Editing a nanobody against a PqqD family peptide chaperone

The target, an HPr-rel-A system PqqD family peptide chaperone from Burkholderiales (possibly one domain of it): MRWRSAPDDEFLWAEWDREFVVFHRPSGQTHFVNAASAALLREILLEPMDALDASRALAAQSPDATDPDADFARYVFGLLVRFEELGLVVRVSP

The starting binder, a nanobody: DVQLVESGGGSVQAGGSLRLSCAASGRTFFFFKRAWFRQAPGKEREFVVAIDLATFRTSYADSVKGRFTISVDNAKDTVYLQMNSLKPEDTAVYYCAAVDEDHIFGIKTLYWGLGTQVTVSS

The two are predicted to dock like this:
Amino acid sequence: MRWRSAPDDEFLWAEWDREFVVFHRPSGQTHFVNAASAALLREILLEPMDALDASRALAAQSPDATDPDADFARYVFGLLVRFEELGLVVRVSP
Amino acid sequence: DVQLVESGGGSVQAGGSLRLSCAASGRTFFFFKRAWFRQAPGKEREFVVAIDLATFRTSYADSVKGRFTISVDNAKDTVYLQMNSLKPEDTAVYYCAAVDEDHIFGIKTLYWGLGTQVTVSS
């Protein structure tokens, strides 16, 4: 199961008080997200990825990059499902 | 889901006061965090104040601390913004927001009101 970020023109990004803010045009909603979520949406998921590959890409951005464990990959899976519920990512059909 | 209606905007002289109201309706029970934001013409929307309705903890932007006070009337499901010692730089459209917070993933989703204009003249 793979996801990709929604089209870039659907997002307006800002940084405010050390938080990342995104306005999603189709839903009209504004979200405050942490740095990991912003990296997933703005950088990592520009190409379709499954949760494991997305978790590896996210972990690689850490100064102490190590392979993510199963708990972290499961966390990223849940986060991608949540992003999909909000319309911020889409599933890529098999 | 939740709907927010702001009121109380208007024009005042510098040094004056205004009280804004934000009445909430719909599925309000699960929205325990409320906030005010403002947007001046040609500028980005900026944070003003937030309150947690469960704990009554507040957070103010530095630019408004000591001048603005947020308060709540739970019976009317309404939050207020008391704005004292107003300055021309406080001129903006003020937006109320209700915040849905996902504690597992740290995502905060804001639902916006339509805004109310505040104009402070010298």
């Amino acid at each position: 199961m793979r996801w990709r970020s929604a089209p870039d023109d659907e997002f307006l990004w800002a940084e405010w008080d050390r938080e990342f803010v995104v306005f999603h045009r189709p839903s009209g909603q504004t979200h405050f997200v942490n740095a990991a979520s912003a990296a997933l949406l703005r950088e990592i998921l520009l190409e379709p990825m499954d949760a494991l590959d997305a978790s590896r890409a996210l972990a690689a951005q850490s100064p102490d990059a190590t392979d993510p464990d199963a708990d972290f990959a499961r966390y990223v899976f849940g986060l991608l499902v949540r992003f999909e519920e909000l319309g911020l990512v889409v599933r890529v059909s098999p | 889901d939740v709907q927010l209606v702001e009121s109380g905007g208007g024009s005042v002289q510098a040094g004056g006061s205004l009280r804004l109201s934000c009445a909430a309706s719909g599925r309000t029970f699960f929205f325990f965090k409320r906030a005010w934001f403002r947007q001046a013409p040609g500028k980005e929307r900026e944070f003003v104040v937030a309150i947690d309705l469960a704990t009554f903890r507040t957070s103010y932007a530095d630019s408004v601390k000591g001048r603005f006070t947020i308060s709540v009337d739970n019976a009317k499901d309404t939050v207020y913004l008391q704005m004292n010692s107003l300055k021309p730089e406080d001129t903006a459209v003020y937006y109320c927001a209700a915040v849905d917070e996902d504690h597992i993933f740290g995502i905060k989703t804001l639902y916006w009101g339509l805004g109310t204009q505040v104009t402070v003249s010298s």

The site combines a helical face, including target Y75, G78, L79, R82 and F83, with strands spanning L12 to F23 and T30 to V33. At the start, the binder's CDR3 loop lies against the helical face and pairs backbone to backbone with target T30 and F32. Residues are numbered sequentially along each chain, not by an antibody scheme.

Every structure and binding outcome here is computed, and none comes from a laboratory measurement. Each round edits the incumbent, the best design so far, and is judged against it.

Round 1. The edits are F105Y and L110V, both in CDR3. Binder F105 rests on target Y75, G78, L79 and R82, while L110 touches F32 and shares a backbone hydrogen bond with T30. What happens to binding with this pair? Prediction: it is roughly unchanged, and the incumbent stays. Both new residues keep the old contacts, as might be expected of conservative swaps, although opposing effects could be cancelling.

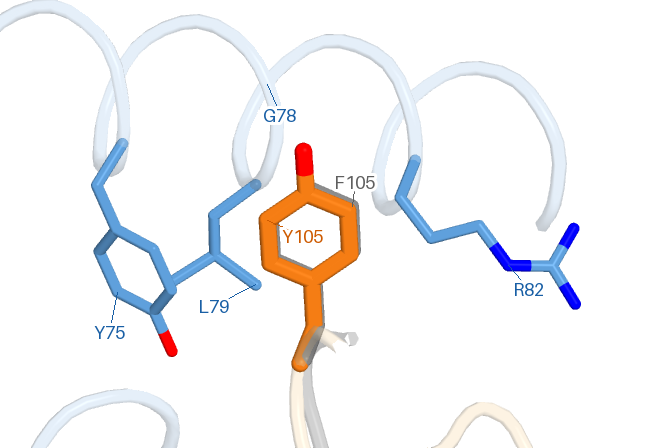
F105Y beside target Y75, G78, L79 and R82, with the old side chain gray, the new one orange and target residues blue. Only one of the repeated predictions is pictured each time, with dashes for its possible hydrogen bonds; the description keeps to bonds found in a majority of the models.

Round 2. The edits are F105L and K108G in CDR3. Binder F105 sits on the helical face. K108 forms a salt bridge with target E19, leans on F32 and hydrogen-bonds to its backbone. Is this variant an upgrade or a downgrade? Prediction: a large upgrade, and both edits enter the incumbent. L105 keeps the helix contacts and adds backbone hydrogen bonds to target N34 and Y75, while G108 retains only the backbone bond. The binder settles differently: its K33 reaches target W16 and F32, and its A35 reaches W16. Binder I107 leaves target F83 and L86, and T109 leaves Q29. Smaller side chains may permit this new seating, but the round cannot divide the credit.

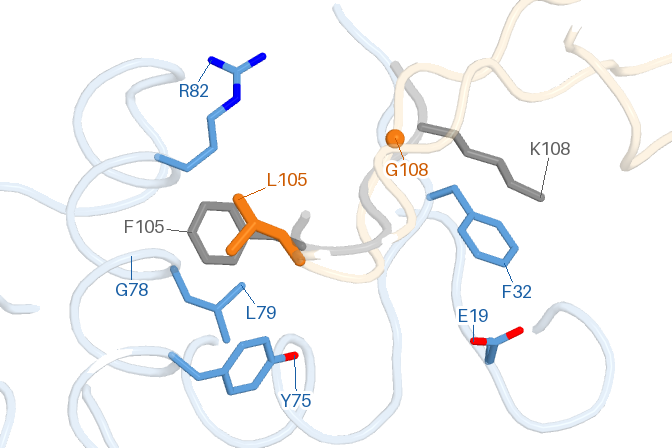
F105L and K108G with target E19, F32, Y75, G78, L79 and R82.

Round 3. The edits are S59G in CDR2 and L105F. Binder S59 touches and hydrogen-bonds to target D17, and L105 lies on the helical face. Would these hurt how the binder sticks? Prediction: yes, they hurt, and both are dropped. G59 loses D17 and only grazes target W16. F105 keeps the helix contacts without leucine's backbone bonds. Binder A35, F37 and V99 all come off W16, although I107 regains target F83 and L86. The lost hydrogen bonds and looser hold on W16 are plausible causes, and either edit could be responsible.

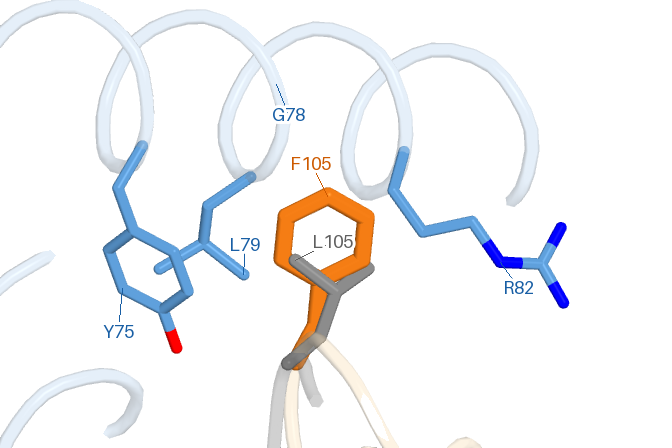
L105F with target Y75, G78, L79 and R82.

Round 4. The edit is D52R, at a CDR2 position that has no consistent contact with the target. Would it help or hurt the interaction? Prediction: it hurts badly, so D52 stays. The variant has no reliable modelled placement, and contacts do not explain the loss. A longer side chain of opposite charge may disturb the binder's own loops.

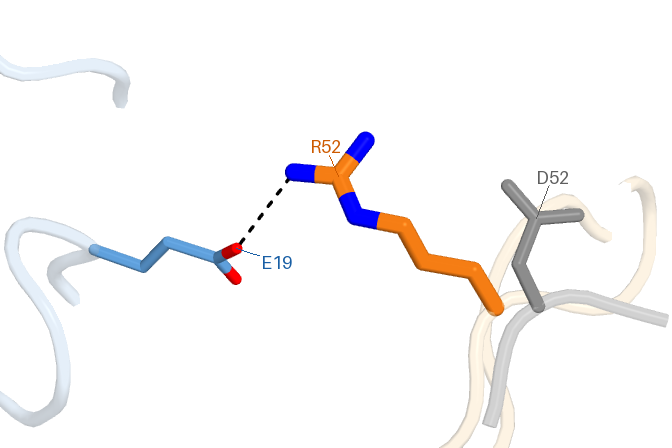
D52R with target E19.

Round 5. The edits are L105K and G106L in CDR3. Binder L105 covers target Y75, G78, L79 and R82, and G106 shares a backbone hydrogen bond with target N34. Is it true that these leave binding unaffected? Prediction: no, it drops sharply, and the incumbent stands. K105 makes no lasting contact, while L106 touches target Y75 and L79 but loses the N34 bond. Binder S59 also loses its bond to D17, and new contacts, including a salt bridge from binder E44 to target R25, do not compensate. Lysine probably suits a greasy patch beside R82 poorly, and the loop may need glycine's flexibility at 106.

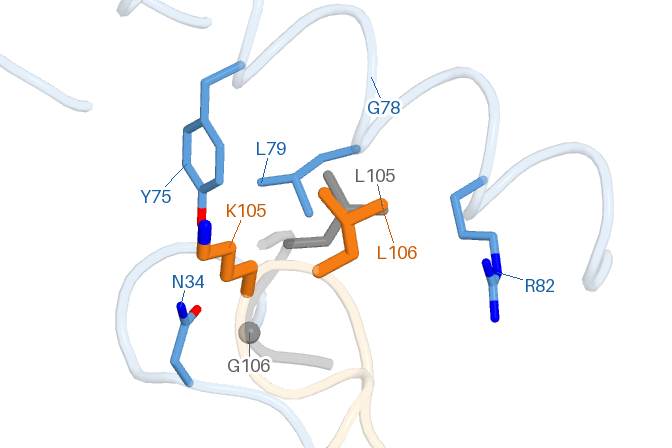
L105K and G106L with target N34, Y75, G78, L79 and R82.

Round 6. The edit is G108P. Binder G108 meets the target through a backbone hydrogen bond with F32. Does this variant represent an improvement in binding? Prediction: no, a large regression, and glycine stays. No dependable complex emerges. Proline lacks an amide hydrogen and restricts the backbone, so it likely disrupts pairing with the target strand.

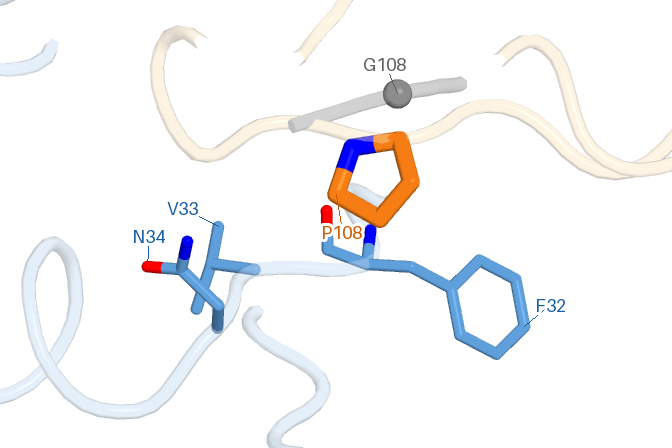
G108P with target F32, V33 and N34.

Round 7. The edits are V99I and L105F in CDR3. Binder V99 touches target W16 and F32, and L105 occupies the helical face. What happens to binding if we take both? Prediction: it gets much weaker, and neither is kept. The binder cannot be placed with confidence, leaving no contacts to read. Added bulk at two interface positions may spoil the fit, though their separate effects are unknown.

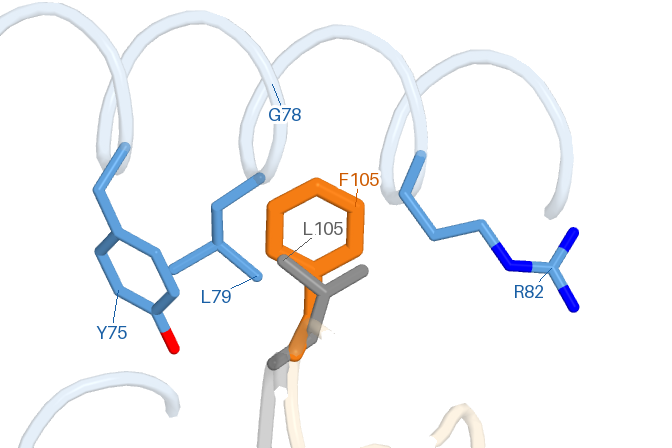
L105F with target Y75, G78, L79 and R82.

Round 8. The edits are R34L in CDR1 and G108M. Binder R34 only brushes target W16, while G108 pairs with the backbone of target F32. For binding, is this an upgrade or a downgrade? Prediction: a steep downgrade, so the incumbent remains. The modelled arrangement is too uncertain to interpret. Methionine may crowd the strand pairing, or losing arginine may unsettle CDR1.

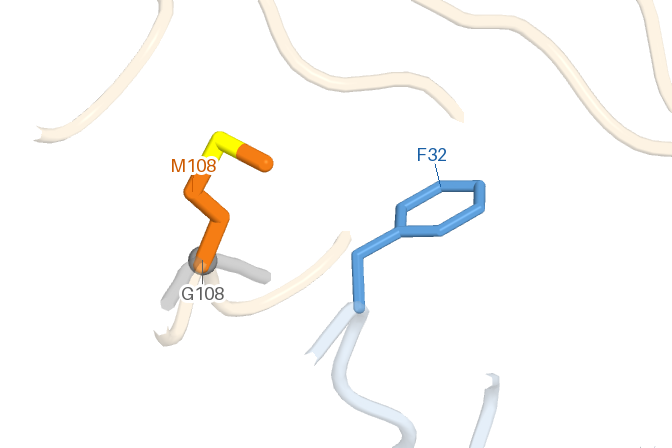
G108M with target F32.

Round 9. The edits are A97R, at the base of CDR3, and L105F. Binder A97 has no regular target partner, whereas L105 touches Y75, G78, L79 and R82. Would this pair hurt the binder's hold? Prediction: yes, severely, and both are discarded. Again no trustworthy placement is found. Arginine may not fit at the foot of the loop, but L105F accompanies it, so the cause stays open.

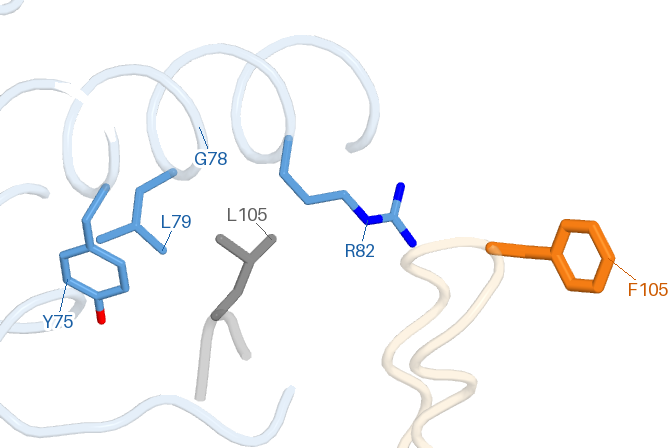
L105F with target Y75, G78, L79 and R82, the variant laid onto the earlier design's pose.

Round 10. The edit is A35L in CDR1, where the binder's alanine touches target W16. Would it help or hurt the interaction? Prediction: it helps, and L35 joins the incumbent. Leucine stays against W16, probably covering the ring more fully. Binder K33 trades W16 for a salt bridge with target E19, and binder F37 gains target A14 and F23. Binder V99 leaves W16, and S59 lies less closely against D17. The predicted gain may owe as much to this rearrangement as to leucine's own contact.

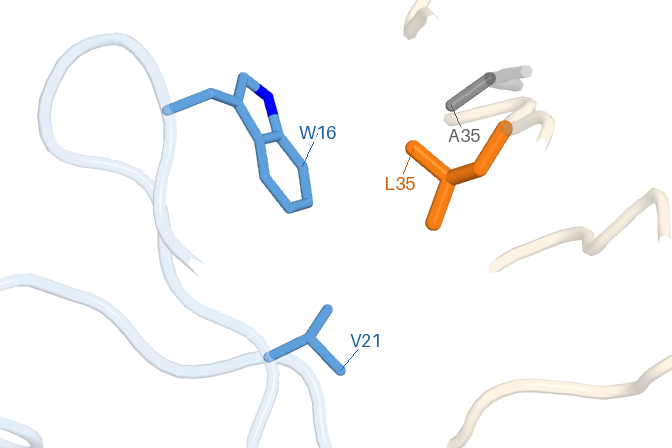
A35L with target W16 and V21.

Round 11. The edit is G108K, restoring the starting residue where the binder's glycine bonds to the backbone of target F32. Is it true that binding is unaffected? Prediction: no, it falls steeply, and G108 is retained. K108 keeps the backbone bond, leans on F32 and recovers its salt bridge with target E19. However, the binder moves: its K33 loses E19 and F32, and L35 loses W16. A new salt bridge from binder D100 to target R82 does not make up for this. The single edit suggests that a side chain at 108 competes with the seating that engages CDR1.

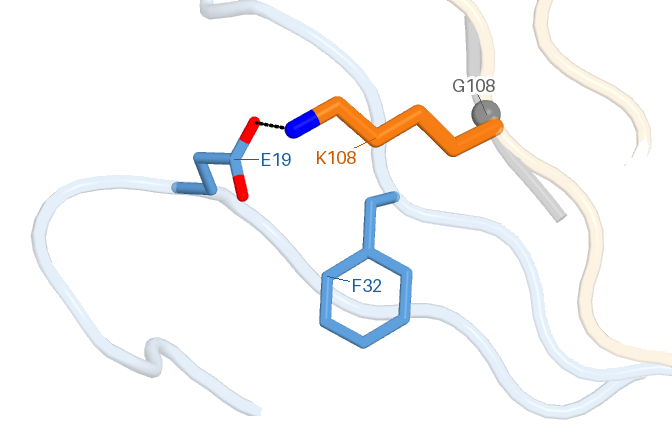
G108K with target E19 and F32.

Round 12. The edit is L110V. Binder L110 touches target V21, T30 and F32, with a backbone hydrogen bond to T30. Does the variant improve binding? Prediction: yes, an improvement, and V110 is carried forward. It keeps the bond and the T30 and F32 contacts, giving up V21 and gaining H31. Valine is shorter and favors extended backbones, which may suit this strand pairing. The same edit brings no net gain in round 1, with F105Y and a different seating, so context seems to matter.

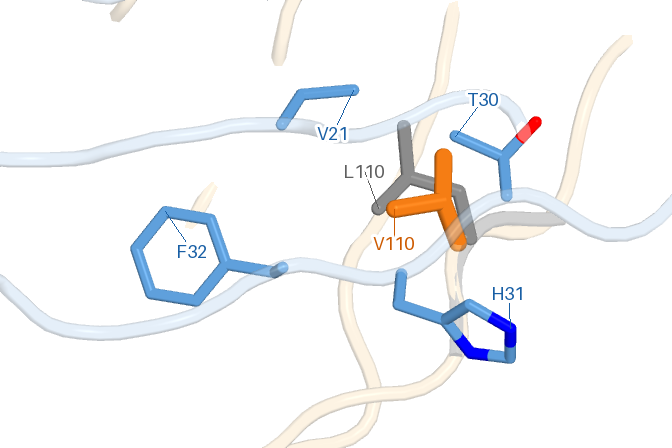
L110V with target V21, T30, H31 and F32.

Round 13. The edits are I107L and V110L in CDR3. Binder I107 nestles against target L79, R82 and F83, and V110 lies along T30, H31 and F32. What happens to binding with two leucines? Prediction: it gets weaker, and the incumbent holds. L107 exchanges target L79 for V33, while L110 adds V21. Undoing round 12 could account for the decline, so leucine at 107 is not shown to be harmful by itself.

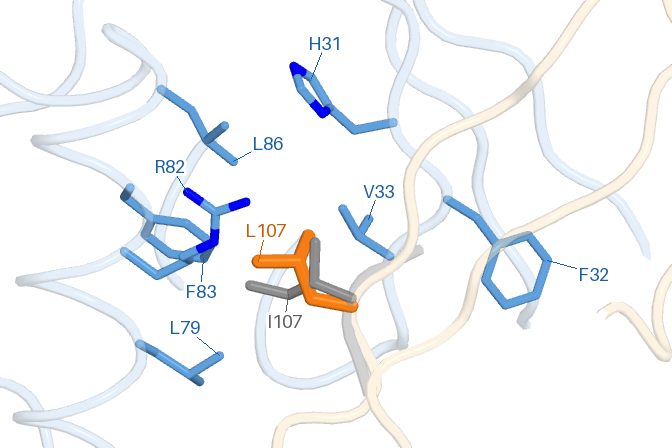
I107L with target H31, F32, V33, L79, R82, F83 and L86.

Round 14. The edit is S59F in CDR2. Binder S59 touches target W16 and hydrogen-bonds to D17. Is this an upgrade or a downgrade? Prediction: neither, a sideways move, so serine stays. F59 lies against both W16 and D17 without the hydrogen bond. The extra contact surface may roughly repay the lost polar interaction.

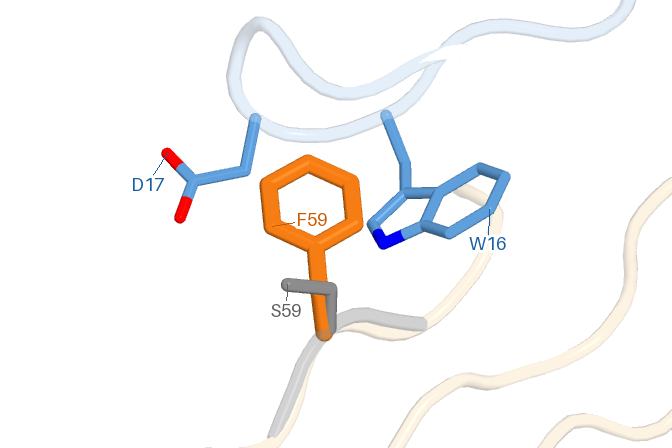
S59F with target W16 and D17.

Round 15. The edit is R57S in CDR2, where the binder's arginine makes only glancing contact with target D17. Would it hurt binding? Prediction: no, likely no real effect, and the incumbent keeps R57. S57 has no persistent target contact. Despite the nearby acid, arginine appears to contribute little here.

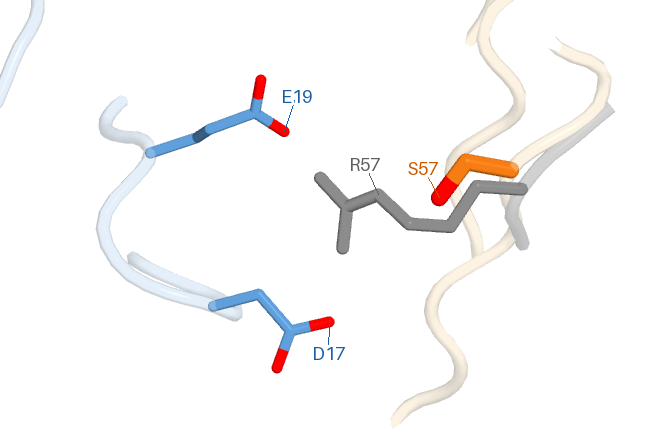
R57S with target D17 and E19.

Round 16. The edits are S59R and L105Y. Binder S59 meets target W16 and D17, while L105 sits on the helical face with a backbone hydrogen bond to Y75. Would they help or hurt? Prediction: they hurt, and neither is adopted. R59 touches W16 and forms a salt bridge with D17. Y105 keeps the helix contacts but loses the backbone bond. That loss resembles phenylalanine's in round 3 and makes the ring a suspect, although this pair does not isolate it.

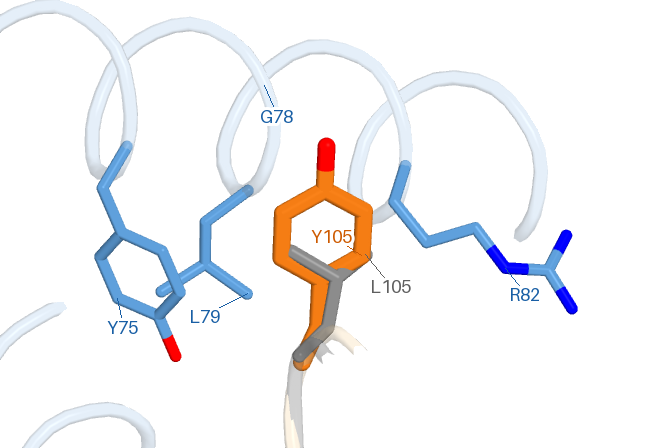
L105Y with target Y75, G78, L79 and R82.

The best design comes from round 12 and carries A35L, F105L, K108G and L110V. Its modelled interface is confident, and it is predicted to bind far better than the start.

Its sequence: DVQLVESGGGSVQAGGSLRLSCAASGRTFFFFKRLWFRQAPGKEREFVVAIDLATFRTSYADSVKGRFTISVDNAKDTVYLQMNSLKPEDTAVYYCAAVDEDHILGIGTVYWGLGTQVTVSS

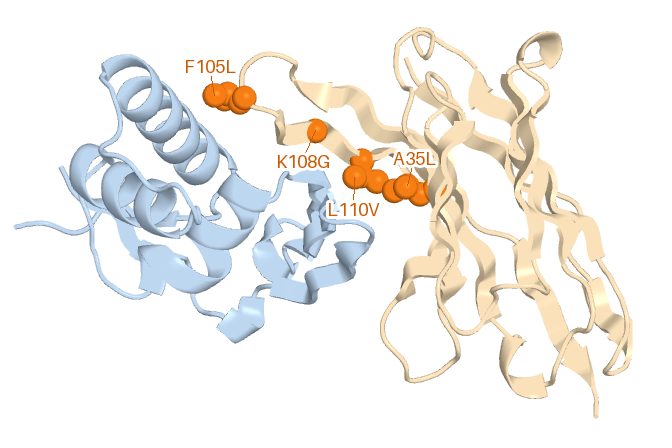
The whole final complex, with the target pale blue, the binder pale orange and side chains that differ from the start as orange spheres.

The predictions favor a binder that holds the target's helical face and strands together. On the helices, binder L105 and I107 supply aliphatic contacts across target Y75, G78, L79, R82 and F83. Along the strand, glycine at binder 108 and valine at 110 make backbone bonds to target F32 and T30, with framework W112 also bonding to T30. Target W16 is best served by leucine rather than alanine at binder 35, with F47, A50 and S59 around it. Binder F37 covers target A14, V21 and F23, while K33 and E44 provide opposite charges for target E19 and R25. Binder 59 tolerates serine or phenylalanine, and 57 arginine or serine.

The predictions argue against lysine or proline at binder 108 and arginine at 52. Rings or lysine at 105, and added bulk at 97, 99 or 106, also look unpromising, though they are tested only alongside other edits. Above all, they disfavor gaining a salt bridge at the cost of the seating that keeps the binder against target W16.